# A nanobody meets a helix and a strand

Let's begin with a tyrosine, a side chain that offers both a ring to lean on and a hydroxyl for hydrogen bonding. Ours sits on a strand near a helix in the target, a pyridoxamine 5'-phosphate oxidase family protein from Bacillaceae.

Here is the target: MILDHTVVNFLQRTEPLFIHLAVSNVDRHPISVRGFGVKIDDGIDCLNIYILKAQTEKVLSYLSSGNGVVACLFTDGFSNESYQIKGKFINYKASTREDLEILTGYRKSSLILFPKMYAKFPLSTAICDVISYKAEEIFVQTPGPYAGSKYQKGDAINDS

And our starting nanobody: EVQLVESGGGLVKPGGSLRLSCAASGFTISDYDMAWFRQAPGKEREFVSAILYRGFAFYADSVKGRFTISRDNAKNSLYLQMNSLRAEDTAVYYCARRSKSDALFSPSTYAYWGQGTLVTVSS

The two are predicted to dock like this:
């Protein structure tokens, strides 16, 4: 299991959680897009990342022409505790009614920091798709002396 | 009525080639993501290849570089060109139409299937 309980708790309980998803094409040129929620399929190391439907075509274009590697950066919006989780693309679908709670929760937590933006931005299942990937590696990205190092189980940087 | 009819299966020696066809009726093939799945004896149905309505193609690692998915919109048909065939490619091959809520690589989420065509790779 790549996703241990420390990382799972961080992803599920951090509010607001900033999410950036990056992919690259056959020429290794990268793009990144914002994520607007994460759902974890525990026990199989699957991360389901919610992205804007308007950006899905370009992400899929890169995934189809590249090597299928996905990297997401996850940042606690208050503490800056951060992890990069890299892995392989394993699925794609549109958001459905079952995804509404995730998107609603993300919008609520983001309103705390960005009330003007999210007052105008009705994050909904109609405008989001889901990119799923299997986690393979975790790197600590919390600013500080361990930034960029490979995550070791039980070494979460949340003791301060 | 949505119908998908596969053809082109048969017996082929290792290293050989086959081209599978899937004739679609009741819908316009270019408006949908389309996929090929396969099921070997005693195994679960697994993803082989997909072509998204915009033309992007995906392949299972086990077939990448050997198989090519394509479509002919004028004939409303989906194809799978299978080259460098191996014994482990022996399976019933199924054409499927993806709804947007279906997970692209997960056969259990799909509702629209053909009846399948048998490919046997044997020396």
């Amino acid at each position: 299991m790549i996703l241990d309980h420390t990382v799972v708790n961080f992803l599920q309980r951090t509010e607001p959680l900033f999410i950036h998803l990056a992919v690259s094409n056959v020429d290794r040129h990268p793009i990144s897009v914002r994520g607007f929620g994460v759902k974890i399929d525990d026990g199989i190391d699957c991360l389901n990342i919610y992205i804007l439907k308007a950006q899905t075509e370009k992400v899929l274009s890169y995934l189809s022409s590249g090597n299928g590697v996905v990297a997401c950066l996850f940042t606690d919006g208050f503490s800056n505790e951060s992890y990069q989780i890299k892995g392989k693309f394993i699925n794609y679908k549109a958001s459905t009614r079952e995804d509404l709670e995730i998107l609603t929760g993300y919008r609520k937590s983001s309103l705390i920091l960005f009330p003007k933006m999210y007052a105008k931005f009705p994050l909904s299942t109609a405008i989001c798709d889901v990119i799923s990937y299997k986690a393979e590696e975790i790197f600590v990205q919390t600013p500080g002396p361990y930034a960029g190092s490979k995550y070791q189980k039980g070494d979460a940087i949340n003791d301060s | 009525e949505v119908q998908l009819v596969e053809s082109g299966g048969g017996l082929v020696k290792p290293g050989g080639s086959l081209r599978l066809s899937c004739a679609a009726s009741g819908f316009t093939i270019s408006d949908y993501d389309m996929a090929w799945f396969r099921q070997a004896p005693g195994k679960e149905r697994e993803f082989v290849s997909a072509i998204l309505y915009r033309g992007f193609a995906f392949y299972a690692d086990s077939v990448k570089g050997r198989f090519t998915i394509s479509r002919d919109n004028a004939k409303n048909s989906l194809y799978l060109q299978m080259n460098s065939l191996r014994a482990e490619d022996t399976a019933v091959y199924y054409c499927a139409r993806r709804s947007k809520s279906d997970a692209l690589f997960s056969p259990s989420t799909y509702a629209y299937w053909g009846q399948g065509t048998l490919v046997t790779v044997s020396s």

Nothing here is measured; every structure and effect is predicted. Numbering runs sequentially along each chain, without an antibody scheme.

That tyrosine is target Y92. Initially, the binder's CDR3 follows its strand, while CDR2 covers the helix around target L60. Each round compares a variant with the reference, our best design so far.

## 1. R98Q

R98Q likely makes the nanobody a far looser binder than the reference. This CDR3 arginine rests against target Y92 and hydrogen-bonds to its backbone. With glutamine, shorter and uncharged, no reliable pose emerges.

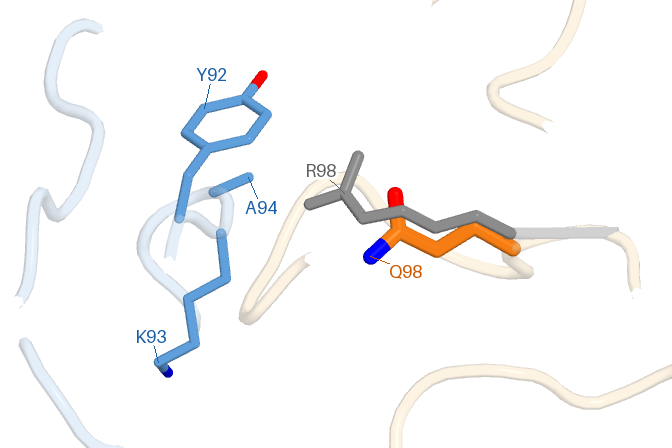
R98Q overlaid on the earlier pose, with the old side chain gray, the new orange, and target Y92, K93 and A94 blue. Each close-up shows one of several predicted models, with close polar atoms joined by dashes; the discussion ignores those that don't recur across predictions.

## 2. D33M

Our model suggests that D33M severely hinders recognition of the target. The CDR1 aspartate only grazes target Y92, yet the methionine variant cannot be placed confidently. So faint a contact doesn't explain the loss.

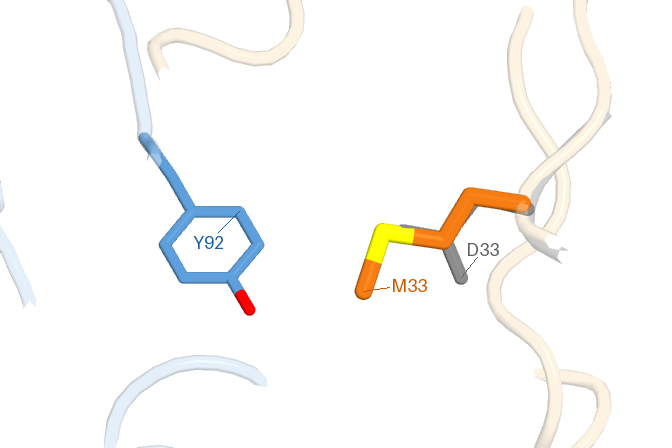
D33M overlaid on the earlier pose, beside target Y92.

## 3. R98G

Once R98G is made, we expect a looser grip than the reference has. Glycine loses the arginine's hold on target Y92, and binder K100 loses its backbone bond to target A94. Both replacements suggest that arginine's reach or charge matters.

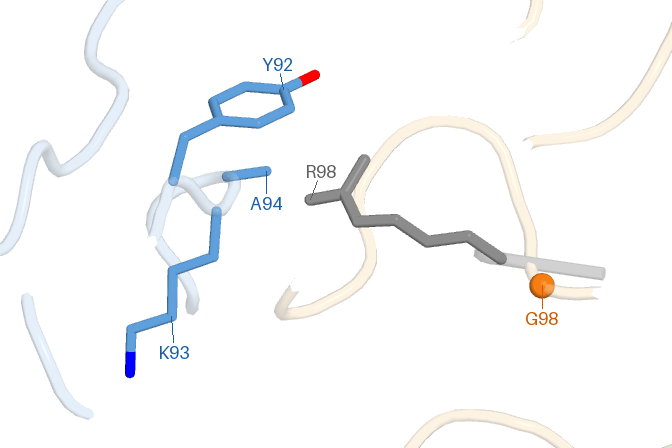
R98G with target Y92, K93 and A94.

## 4. L104I

The L104I variant is predicted to lose affinity. In CDR3, the leucine's backbone bonds to target N91 and Y92; isoleucine pairs with target F89 instead, in a different pose. Branching nearer the backbone may change how the loop meets the strand.

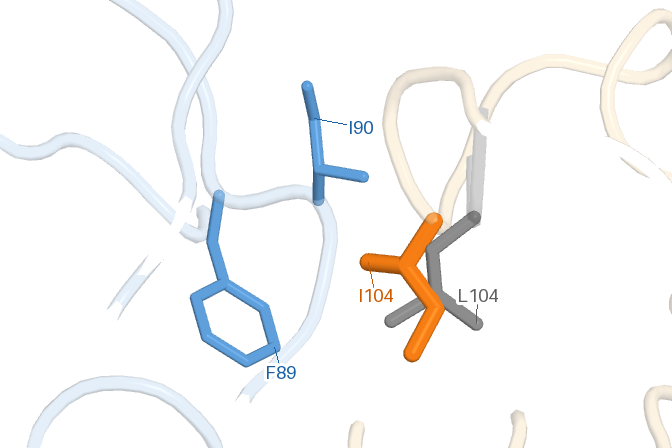
L104I with target F89 and I90, the old binder overlaid on the new pose.

## 5. D102Y

D102Y likely gives a looser binder. The CDR3 aspartate skims target Y92 and K93, whereas tyrosine's backbone bonds to target N91. The binder shifts, gaining bonds to target I90 and N91 but losing binder R98's packing on target Y92 and the bond to target A94. New bonds need not mean a better interface.

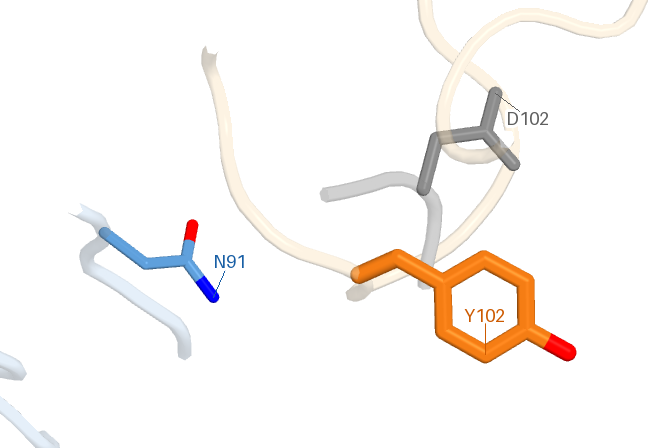
D102Y with target N91, the old binder overlaid on the new pose.

## 6. D102Q/F105Q

Our model suggests that D102Q/F105Q hinders recognition. In CDR3, F105 lies against target F89, I90 and N91. Its replacement finds no lasting contact, while binder Q102 only brushes target N91. This round alone cannot divide the blame.

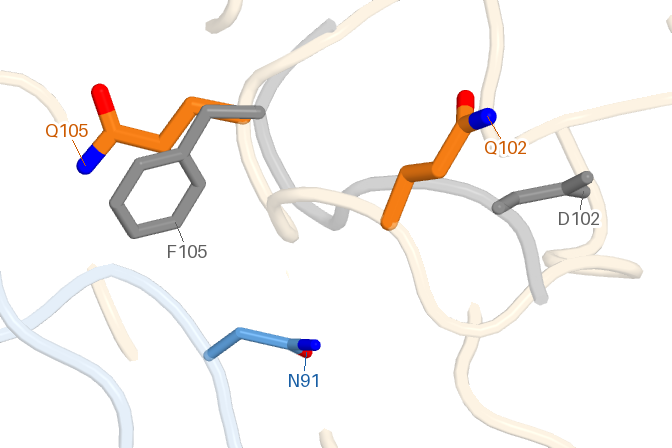
D102Q/F105Q with target N91, the old binder overlaid on the new pose.

## 7. F58Y

With F58Y, the predicted grip is far looser than the reference's. This CDR2 ring nestles among target L60, L63, S64 and F89, bridging helix and strand. Tyrosine yields no dependable pose, perhaps because this largely nonpolar patch cannot accommodate a hydroxyl.

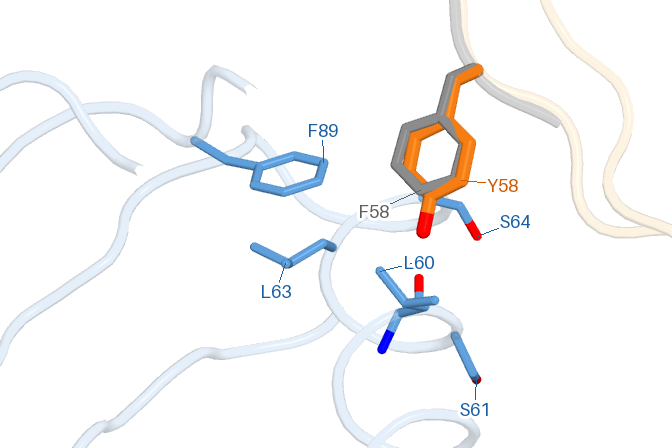
F58Y overlaid on the earlier pose, with target L60, S61, L63, S64 and F89.

## 8. F105Q

The F105Q variant is expected to lose affinity. Glutamine again abandons the ring's contacts with the target strand, and the pose shifts. So this mutation is harmful without D102Q, probably because a polar amide covers target F89 and I90 poorly.

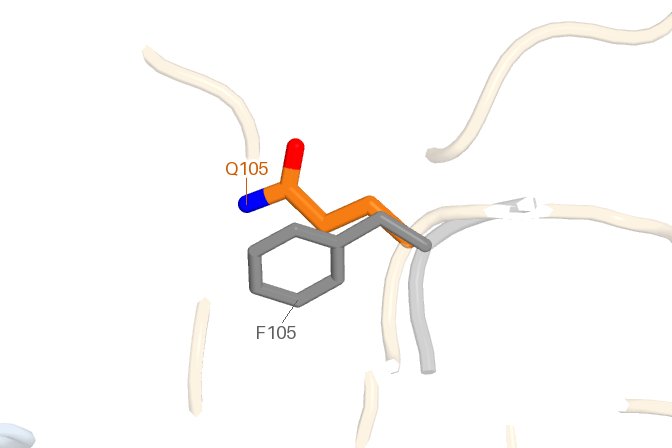
F105Q, the old binder overlaid on the new pose.

## 9. A103N

A103N likely makes a tighter binder, and it becomes our reference. The CDR3 alanine lightly touches target N91, Y92 and K93; asparagine just grazes target I90. The pose shifts, however: target Y92 leaves binder R98 and hydrogen-bonds with binder Y53 and R54, while R54 stops leaning on target E57. The benefit may come from that rearrangement.

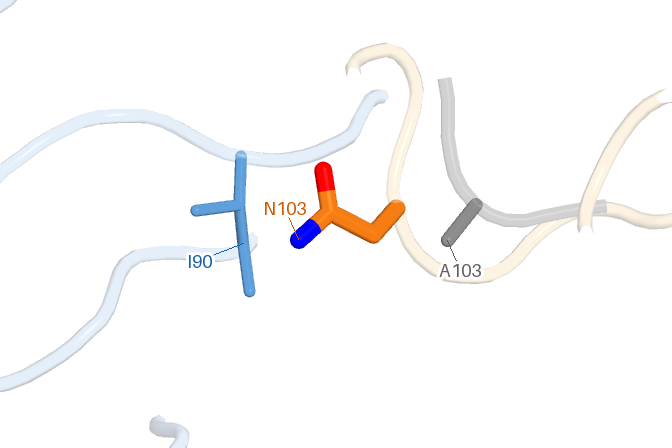
A103N with target I90, the old binder overlaid on the new pose.

## 10. D102N

Our model suggests that D102N hinders recognition. In our new reference, the aspartate's backbone bonds to target N91. Asparagine loses that bond, and bonds from binder Y53 to target Y92 and binder S101 to target N91 also go. Since the shapes are similar, charge may help position the loop.

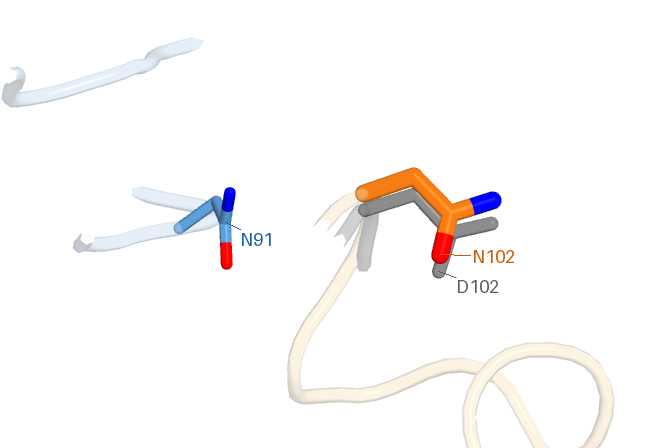
D102N with target N91.

## 11. F56Y/N103S

Once F56Y/N103S is made, the modelled grip loosens. In CDR2, tyrosine keeps the ring's contacts with the target helix and adds hydrogen bonds to target E57. Serine bonds to the backbone of target I90, though binder S101 loses a bond to target N91. These contacts don't readily explain the decline, and neither mutation is tested alone.

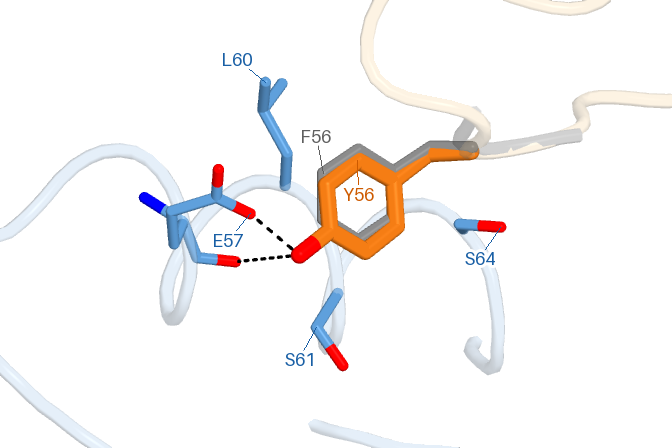
F56Y with target E57, L60, S61 and S64.

## 12. S101L

The S101L variant is predicted to lose affinity sharply. This CDR3 serine bonds to target N91 through both backbone and side chain. Leucine still rests on target K93 but loses those bonds, and binder Y53 loses its bond to target Y92. A small polar residue apparently suits this spot.

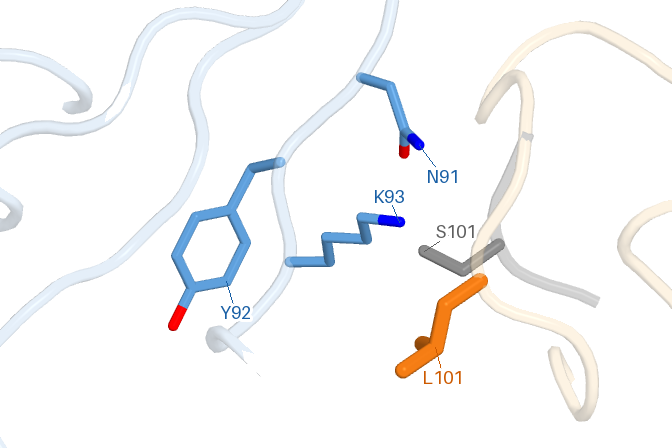
S101L with target N91, Y92 and K93.

## 13. R54L/D102E

R54L/D102E likely gives a tighter binder, and we carry both mutations forward. The CDR2 arginine contacts target T56 and Y92 and forms a salt bridge with target D129; leucine merely brushes target L60. Glutamate keeps the backbone bond to target N91. Meanwhile, binder D33 settles against target Y92, replacing binder Y53 as a hydrogen-bond partner. That exchange may outweigh the lost salt bridge.

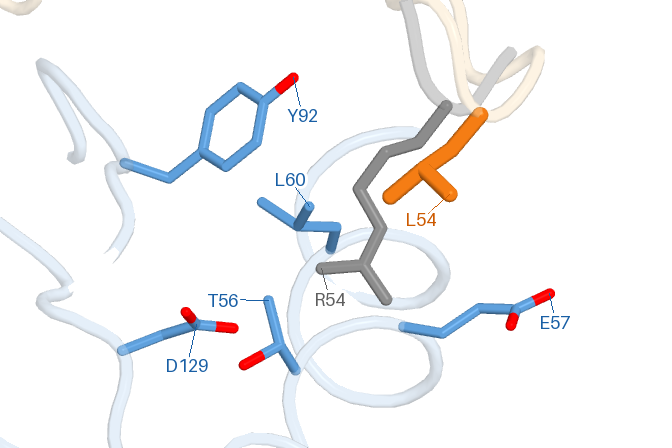
R54L with target T56, E57, L60, Y92 and D129.

## 14. L52I

Our model suggests that L52I enhances recognition, so it joins the reference. This CDR2 leucine touches target L60 and Y92, while isoleucine keeps only Y92. Its shape may fit the ring better, though the contacts alone don't explain the gain.

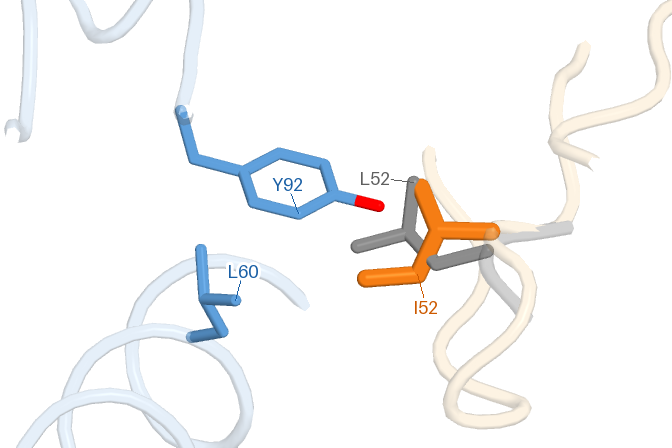
L52I with target L60 and Y92.

## 15. I52E/F56K

With I52E/F56K, we expect a far looser grip. Charges replace the nonpolar side chains covering target Y92 and the helix around target L60, and no convincing pose remains. Burying charge is probably costly, but we cannot separate the two effects.

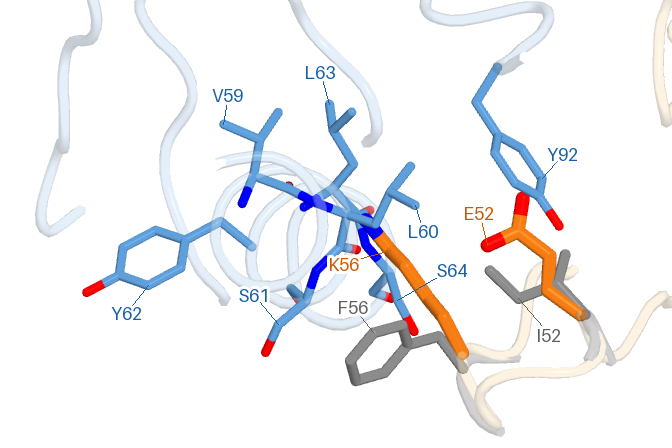
I52E/F56K overlaid on the earlier pose, with target V59 through S64 and Y92.

## 16. E102D

The E102D variant is predicted to keep roughly the affinity of the reference, which stays unchanged. Either acid bonds through its backbone to target N91. That equivalence suggests R54L supplies most of the gain in round 13.

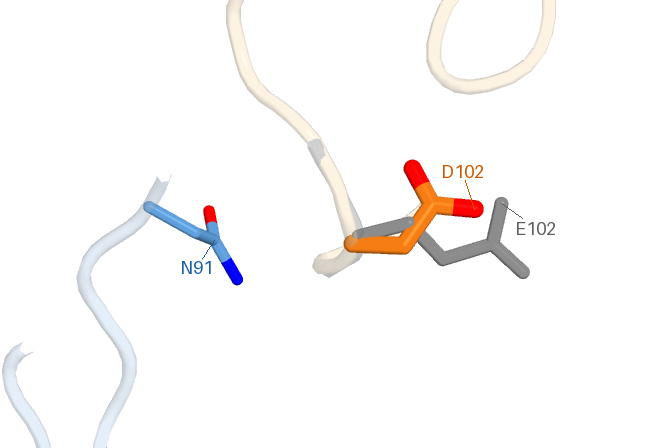
E102D with target N91.

## What this target asks of a binder

Our best design carries L52I/R54L/D102E/A103N and is predicted to bind far better than the start: EVQLVESGGGLVKPGGSLRLSCAASGFTISDYDMAWFRQAPGKEREFVSAIIYLGFAFYADSVKGRFTISRDNAKNSLYLQMNSLRAEDTAVYYCARRSKSENLFSPSTYAYWGQGTLVTVSS

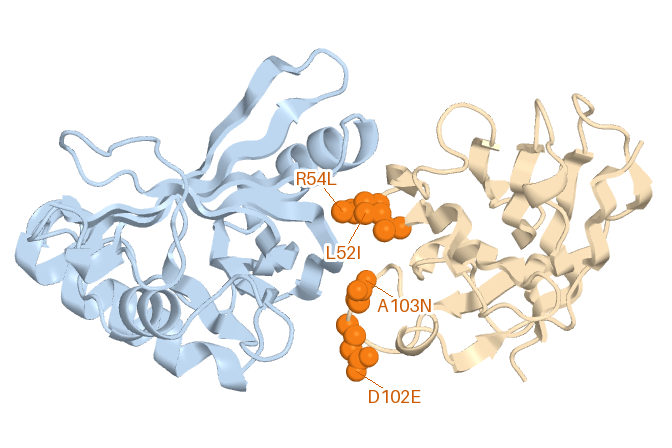
The final complex, target pale blue and binder pale orange, with side chains that differ from the start as orange spheres.

So what do the predictions favor? First, phenylalanines at binder positions 56, 58 and 105, covering the target's helix and its F89 and I90. Around target Y92, they favor aspartate at binder 33 and isoleucine at 52, alongside binder Y53, with leucine apparently preferable to arginine at 54.

Along the strand, they favor a CDR3 with arginine at 98, serine at 101 and either acid at 102, all hydrogen-bonding to target N91 through side chain or backbone. Asparagine at binder 103 seems to help indirectly, while binder L104 pairs its backbone with target I90.

They advise against charging binder 52 and 56 together, adding a hydroxyl at 58, neutralizing 102, or moving the branch at 104. Even similar side chains can be poor substitutes here.